The target was a DUF4440 domain-containing protein from Bacteroidota.

Target (residues unprefixed): MKDQIMTNKQQIELVMTAFVKAGDNSDINLLDVVLHEDFRVTSNRFMGTSGVTVIDKKQYIANVRKGVFGGIPRKMKIESINYCESIANVTLRLESAENHFVSYNSLFLDFDNRWKLIHNLAVVNAK

Starting antibody Fv (heavy chain H: and light chain L:, each numbered sequentially): VH: EVQLVQSGAEVKKPGSSVKVSCKASGGDFRFEGISWVRQAPGQGLEWMGGISVLYGIANYAQKFQGRVTITADESTSTAYMELSSLRSEDTAVYYCARELFTALLLDSWGQGTLVTVSS VL: NFMLTQPHSVSESPGKTVTISCTRSSGSFRNFYVYWYQQRPGSAPTTVIYRDNKRFSGVPDRFSGSIDSSSNSASLTISGLKTEDEADYYCQSADNSGTILVFGGGTKLTVL

The predicted pose of the binder on its target:
């Protein structure tokens, strides 16, 4: 077998790495291509508020463009990857100079046979 | 911003091989894909193959299978394309291009390398 | 395998609108994105449109992309045509595996 295709695990790892690097570097084009069109971020008690906040793909990209999100280097550790057919979840731990992040991420294998991030559920804690 | 700088023009005899280099800067080379695309004089763009640097997985267009080898050296942030058994119809400008991670988009291109195969 | 077919050339006057087509011979554009590249003489290609209809960074709003699933074709549309738009334009898509890239034959745009 001369040609090899990346495994699902390898593709999922690459998508998560690209998502983190896109945020850290404020790279809107990369962010757009790794996020599913129906991408959502859901946060509980975001920035000390009460209740649940949901941000769609368009809003998320706008916040990165404005510098509200991202723009800060982070160390990344993938704690777990589980996948079944066309769905996956990834537990991700991130660390910047000032914050610790934990996120639960859901991915879909989209119609073009590419894994894309569809949901991010995150908590951020000051160090 | 990714920048790709290719090796200089080459003149080759039929039956020989050529190896073109593509040095990347400004990005995270390990997590990039590098494609090779050629363009014969007055002709269109023709994809030859590409490599996922992190996993070392290369794929080739069927036309070039068996004659082309694409590799990458992480320590120097350099990709290579070697084409063997050269013929006159292999005379072309050879481009390297960055494939944006999972996207199939060639978003940054090298300046091109002219390879002339003369009999 | 499949082919992407483009008209060999198109021409139009400054200020007008031109459309460049790209027809896929097998596999539906419903399942495969199209990408568009511009190449000026003597230069490497640059990205214009990605994933059917999204403008790459720095590309003017007068460039747009669309898909017609019934004819299995993609279109690059340039409105308000300017002399600097004179270039070769290539569509690109992937095969069923998503690992093999294919370019169309290219379209020479002349601005008269």
């Amino acid at each position: 077998m001369k040609d090899q295709i990346m495994t699902n695990k390898q593709q999922i790892e690459l998508v998560m790495t690209a998502f983190v690097k896109a945020g850290d570097n404020s790279d809107i084009n990369l962010l757009d291509v790794v996020l599913h069109e129906d991408f959502r971020v859901t946060s509980n008690r975001f920035m000390g508020t009460s209740g649940v906040t949901v941000i769609d793909k368009k809003q998320y990209i706008a916040n990165v463009r404005k510098g509200v999100f991202g723009g800060i280097p982070r160390k990344m550790k993938i704690e777990s990857i589980n996948y079944c057919e066309s769905i996956a979840n990834v537990t991700l731990r991130l660390e910047s100079a000032e914050n610790h992040f934990v996120s639960y991420n859901s991915l879909f294998l989209d119609f073009d046979n590419r894994w894309k991030l569809i949901h991010n559920l995150a908590v951020v804690n000051a160090k | 911003e990714v920048q790709l700088v290719q090796s200089g023009a080459e003149v080759k005899k039929p039956g020989s091989s050529v190896k073109v280099s593509c040095k990347a800067s400004g990005g995270d080379f390990r997590f990039e894909g590098i494609s090779w695309v050629r363009q014969a004089p007055g002709q269109g763009l023709e994809w030859m193959g590409g490599i996922s640097v992190l996993y070392g997985i290369a794929n080739y267009a069927q036309k070039f299978q068996g004659r082309v080898t694409i590799t990458a050296d992480e320590s120097t942030s350099t990709a290579y394309m070697e084409l063997s058994s050269l013929r006159s119809e292999d005379t072309a400008v050879y481009y390297c291009a960055r494939e944006l991670f999972t996207a199939l988009l060639l978003d940054s291109w090298g300046q091109g390398t002219l390879v002339t195969v003369s009999s | 395998n499949f082919m992407l077919t483009q008209p060999h050339s198109v021409s139009e006057s400054p200020g007008k609108t031109v459309t460049i087509s790209c027809t896929r011979s097998s596999g539906s554009f419903r399942n495969f994105y199209v990408y568009w590249y511009q190449q000026r003489p003597g230069s490497a290609p640059t990205t214009v449109i990605y994933r059917d209809n999204k403008r790459f960074s720095g590309v003017p709003d007068r460039f747009s992309g669309s898909i017609d699933s019934s004819s299995n074709s993609a279109s690059l549309t340039i409105s308000g045509l300017k002399t600097e738009d004179e270039a070769d334009y290539y569509c690109q898509s992937a095969d069923n595996s998503g690992t093999i890239l294919v370019f169309g034959g290219g379209t020479k745009l002349t601005v008269l």

All structures and binding effects here were model predictions, and experiments might show something different.

The first mutant, L:R30V in CDR-L1, was predicted to bind worse than the starting parent sequence and was dropped. The arginine had only grazed F111, and the mutant could not be placed reliably on the target. So faint a contact did not explain the loss.

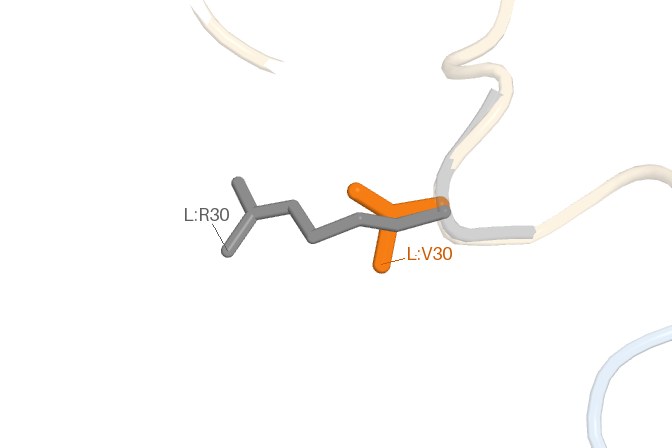
L:R30V, with no target residue near enough to draw; close-ups show the old side chain in gray, the new one in orange and any target residues in blue. In every panel, a dashed line is a polar contact in that particular model; a bond that most other predictions lack is treated as absent in the text.

With L:R51F in CDR-L2, predicted binding was worse, and the parent sequence stayed. The arginine had packed against V33 and hydrogen-bonded to its backbone, despite the nearby positive charge of K116. No dependable complex emerged for the mutant. Phenylalanine cannot make that hydrogen bond, which may have mattered more than relief from repulsion.

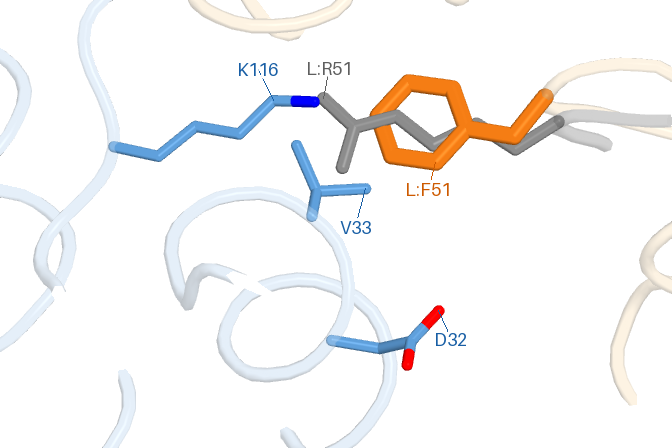
L:R51F beside target residues D32, V33 and K116.

H:F31V in CDR-H1 was predicted to bind far better and became the parent sequence. The ring had rested on the helical residues L14, T17 and K21, whereas valine touched T17, A18 and K21. A compact hydrophobic group probably sat more comfortably against this helix. The gain came even though H:F101 lost contact with L30, and L:Y50 with V33.

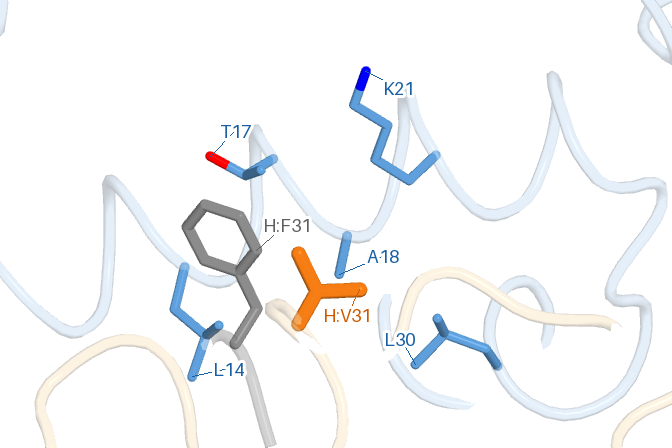
H:F31V with target residues L14, T17, A18, K21 and L30.

Next, H:F101V in CDR-H3 gave better predicted binding and was carried forward. Both side chains packed against L14, while elsewhere L:K54 lost its salt bridge to D32. Valine preserved the hydrophobic contact, but the contacts did not reveal why it was preferred.

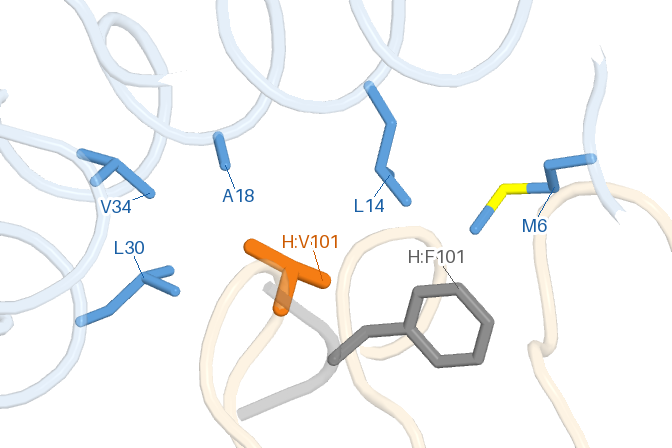
H:F101V among target residues M6, L14, A18, L30 and V34.

The neighboring swap H:T102I was predicted to bind far worse and was discarded. The threonine had hydrogen-bonded to the V33 backbone; isoleucine, which has no hydroxyl, packed against L14, V15 and V34 instead. H:L54 also lost contact with L14, suggesting that the bulkier branched side chain disturbed the surrounding fit.

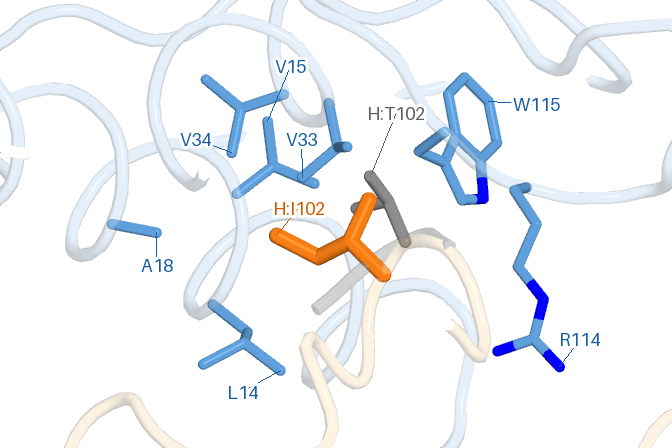
H:T102I with target residues including L14, V15, V33 and V34.

H:T102M left predicted binding about level with the parent sequence, so threonine stayed. Methionine also gave up the V33 hydrogen bond, and lay against Q11, L14 and R114. Losing that bond therefore seemed insufficient to explain the isoleucine result. A flexible, unbranched chain may have adapted where a stiffer one could not.

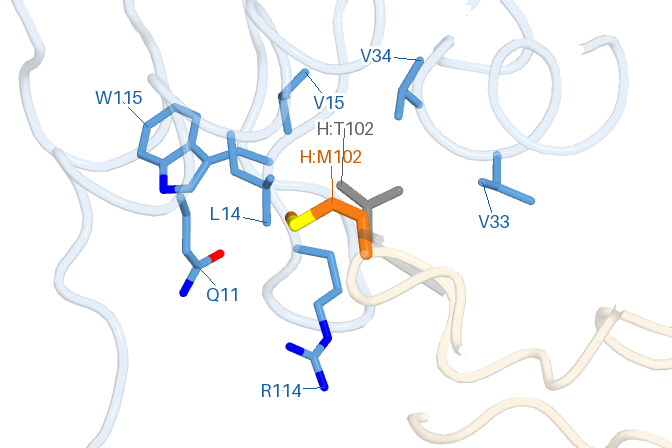
H:T102M with target residues including Q11, L14, V33 and R114.

The mutant H:R98L, at the base of CDR-H3, was predicted to bind worse and was not kept. Arginine had formed a salt bridge with D27 in a target loop, while leucine found no lasting contact. Salt bridges returned between H:D28 and K21 and between L:K54 and D32, but apparently did not make up for the missing charge pair.

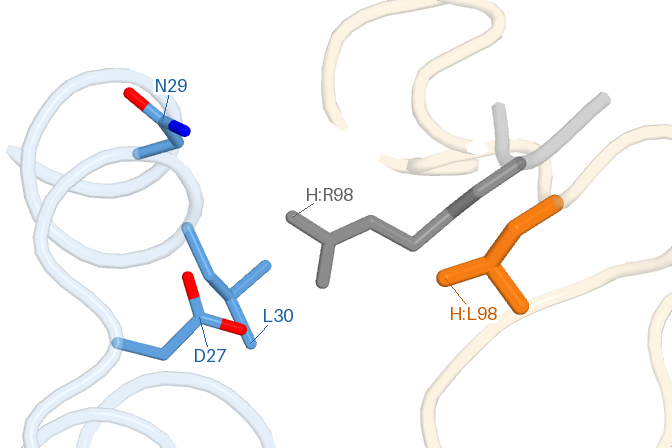
H:R98L near target residues D27, N29 and L30.

For L:K54V in CDR-L2, the binding prediction was essentially unchanged, and lysine was retained. It had paired with E37 but also sat near the positive K57, and valine made no persistent contact. The attraction and repulsion may have roughly cancelled, or this site may simply have contributed little.

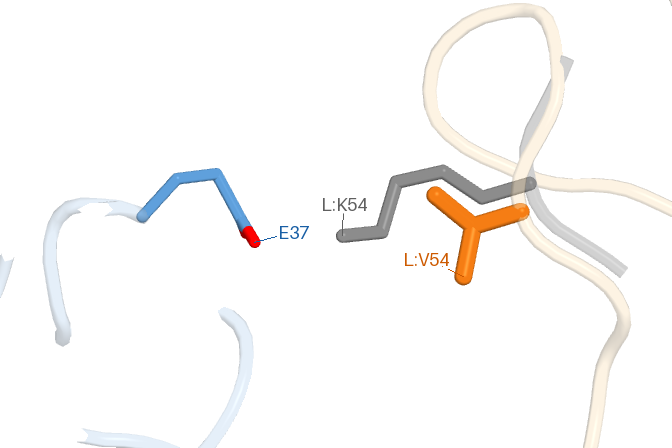
L:K54V beside target residue E37.

H:V101Y was predicted to bind about as well as the parent sequence and was not adopted. Tyrosine packed against L14 just as valine had. The site could evidently accommodate a ring, so size alone seemed an unlikely reason for valine's earlier advantage over phenylalanine.

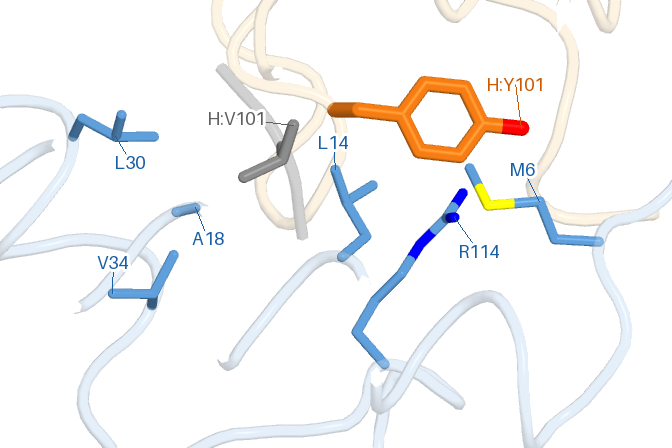
H:V101Y among target residues M6, L14, A18, L30, V34 and R114.

In CDR-H2, H:L54M was predicted to bind better and joined the parent sequence. Leucine had touched only L14, whereas methionine reached both L14 and T17. Its longer, flexible chain probably covered more of the helix face, where these residues lay about one turn apart. L:Y50 also picked up packing against D32.

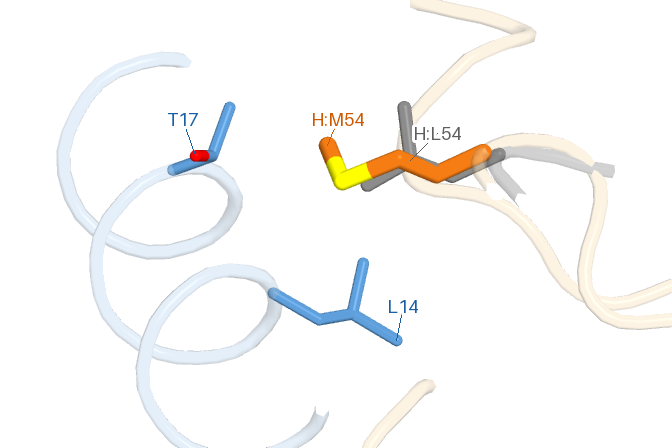
H:L54M with target residues L14 and T17.

Predicted binding was far worse after the CDR-H3 swap H:L100W, which was rejected. Leucine had nestled against N29, L30 and V33, and tryptophan kept only the last two. H:V31 also lost K21 and L:F56 lost N29, as though the large ring had shifted the antibody on the target.

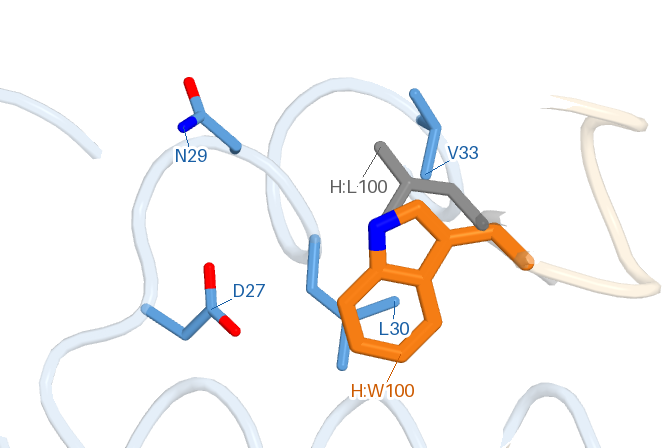
H:L100W with target residues D27, N29, L30 and V33.

H:L100T was predicted to bind far worse, leaving the parent sequence as it was. The mutant's position on the target was too uncertain for its contacts to be read. Shorter and more polar than leucine, threonine presumably could not reproduce the packing against N29, L30 and V33.

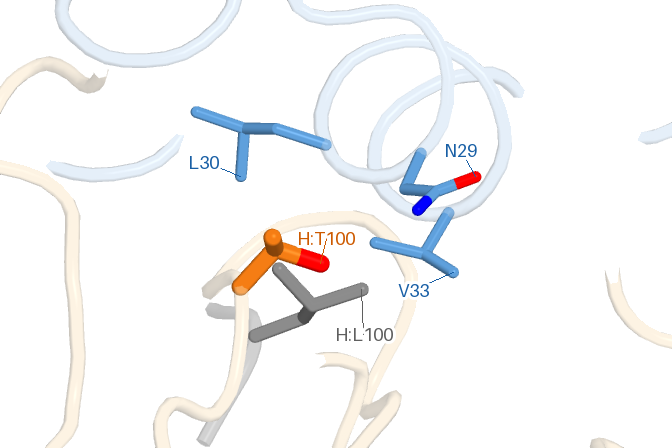
H:L100T overlaid on the parent's pose, with target residues N29, L30 and V33.

The swap H:R98M gave worse predicted binding and was set aside. The D27 salt bridge disappeared, and methionine made no stable contact in its place, although L:T99 gained one with I5. A long side chain without the charge appeared to be insufficient.

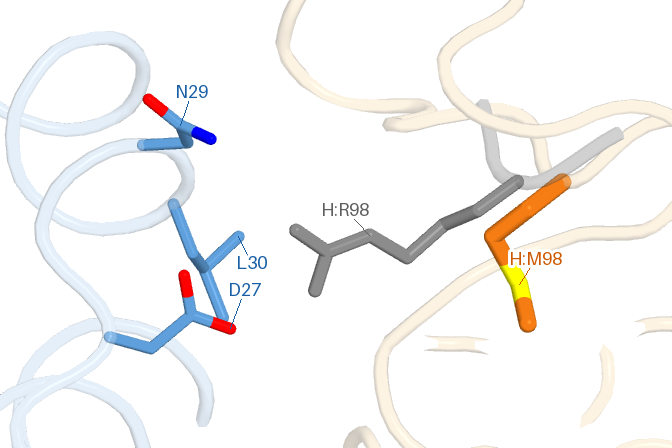
H:R98M near target residues D27, N29 and L30.

With H:V101D, the antibody was predicted to bind far worse, so valine remained. In the current parent sequence it touched L14 and L30; the mutant yielded no trustworthy binding arrangement. Placing a carboxylate between these leucines would probably have stripped away its water without providing a polar partner.

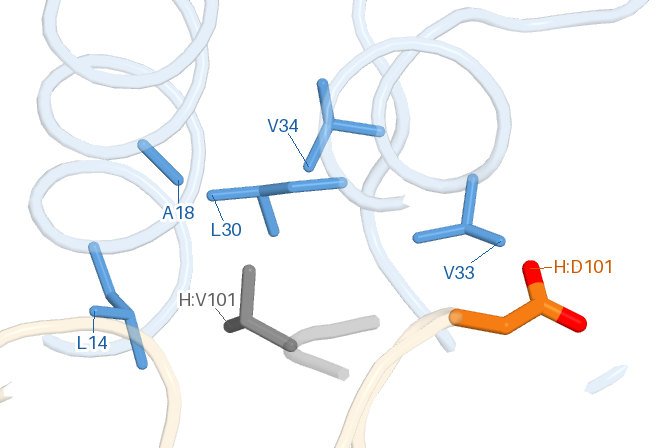
H:V101D overlaid on the parent's pose, with target residues L14, A18, L30, V33 and V34.

H:R98H was predicted to bind worse and was not carried forward. Histidine, shorter than arginine and mostly neutral, did not maintain the D27 salt bridge or any steady contact. Packing against K21, N29 and D32 was lost elsewhere too. As with leucine and methionine, the missing charge pair was the likeliest cause.

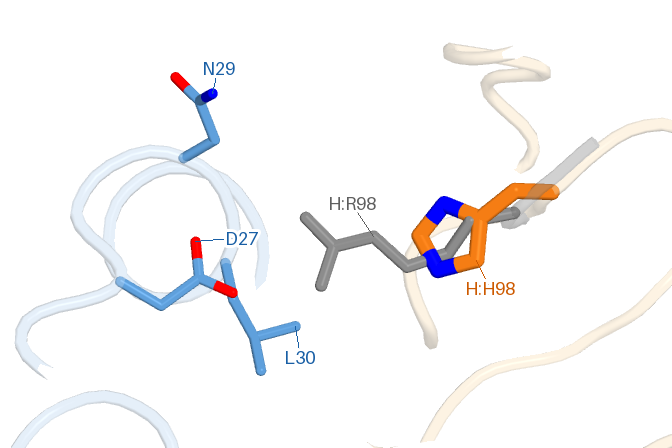
H:R98H near target residues D27, N29 and L30.

For H:L100I, the prediction was worse binding, and leucine was kept. Isoleucine touched the same N29, L30 and V33, so the contacts did not account for the difference. Branching closer to the backbone may have made the fit less snug.

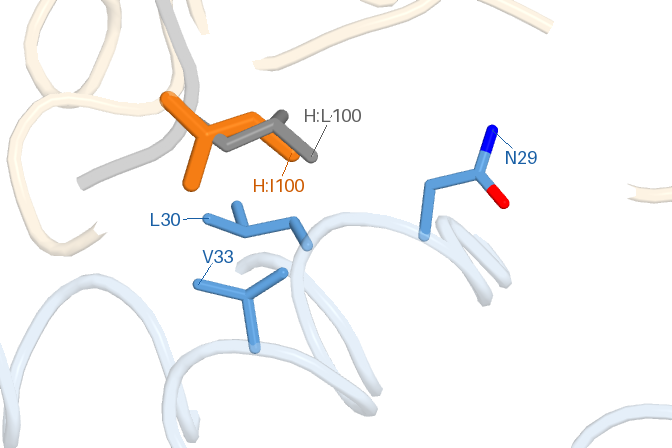
H:L100I with target residues N29, L30 and V33.

L:N31S in CDR-L1 made no appreciable difference to predicted binding, and the parent sequence stood. Asparagine and serine both merely brushed F111 and D112, consistent with a peripheral site. A new hydrogen bond from H:N59 to the Q4 backbone brought no evident benefit.

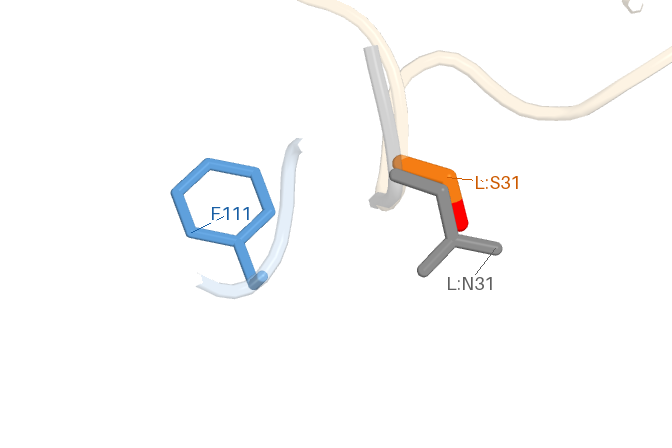
L:N31S beside target residue F111.

The best design overall carried H:F31V, H:F101V and H:L54M, and was predicted to bind far better than the starting antibody.

Final sequence: VH: EVQLVQSGAEVKKPGSSVKVSCKASGGDFRVEGISWVRQAPGQGLEWMGGISVMYGIANYAQKFQGRVTITADESTSTAYMELSSLRSEDTAVYYCARELVTALLLDSWGQGTLVTVSS VL: NFMLTQPHSVSESPGKTVTISCTRSSGSFRNFYVYWYQQRPGSAPTTVIYRDNKRFSGVPDRFSGSIDSSSNSASLTISGLKTEDEADYYCQSADNSGTILVFGGGTKLTVL

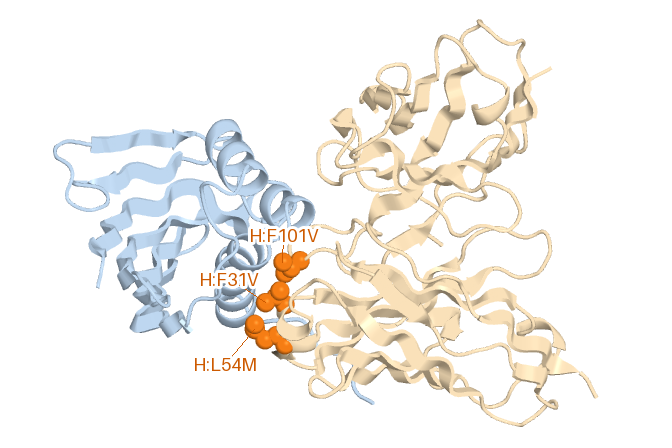
The whole final complex, with the target in pale blue, the antibody in pale orange and the side chains changed by H:F31V, H:L54M and H:F101V as orange spheres.

The predictions favored well-fitted hydrophobic side chains against the target's helices: a compact valine at H:31 against L14, T17, A18 and K21, a flexible methionine at H:54 across L14 and T17, and valine at H:101 against L14 and L30, with tyrosine a comparable alternative there. At H:100, facing N29, L30 and V33, they preferred leucine to every replacement tried, even its isomer.

Around this core, they favored arginine at H:98 for the D27 salt bridge, arginine at L:51 for the V33 backbone, and threonine or methionine at H:102. Arginine was also preferred to valine at L:30, for reasons that remained unclear, while L:54 and L:31 each tolerated the one swap tried. H:Y55 against M6, Q10 and E13 and L:Y33 against F111 and D112 appeared in both the starting and final interfaces but were never varied. The predictions argued against phenylalanine at H:31, L:51 or H:101, a bulky or small polar residue at H:100, a negative charge at H:101, isoleucine at H:102, and removing the positive charge opposite D27.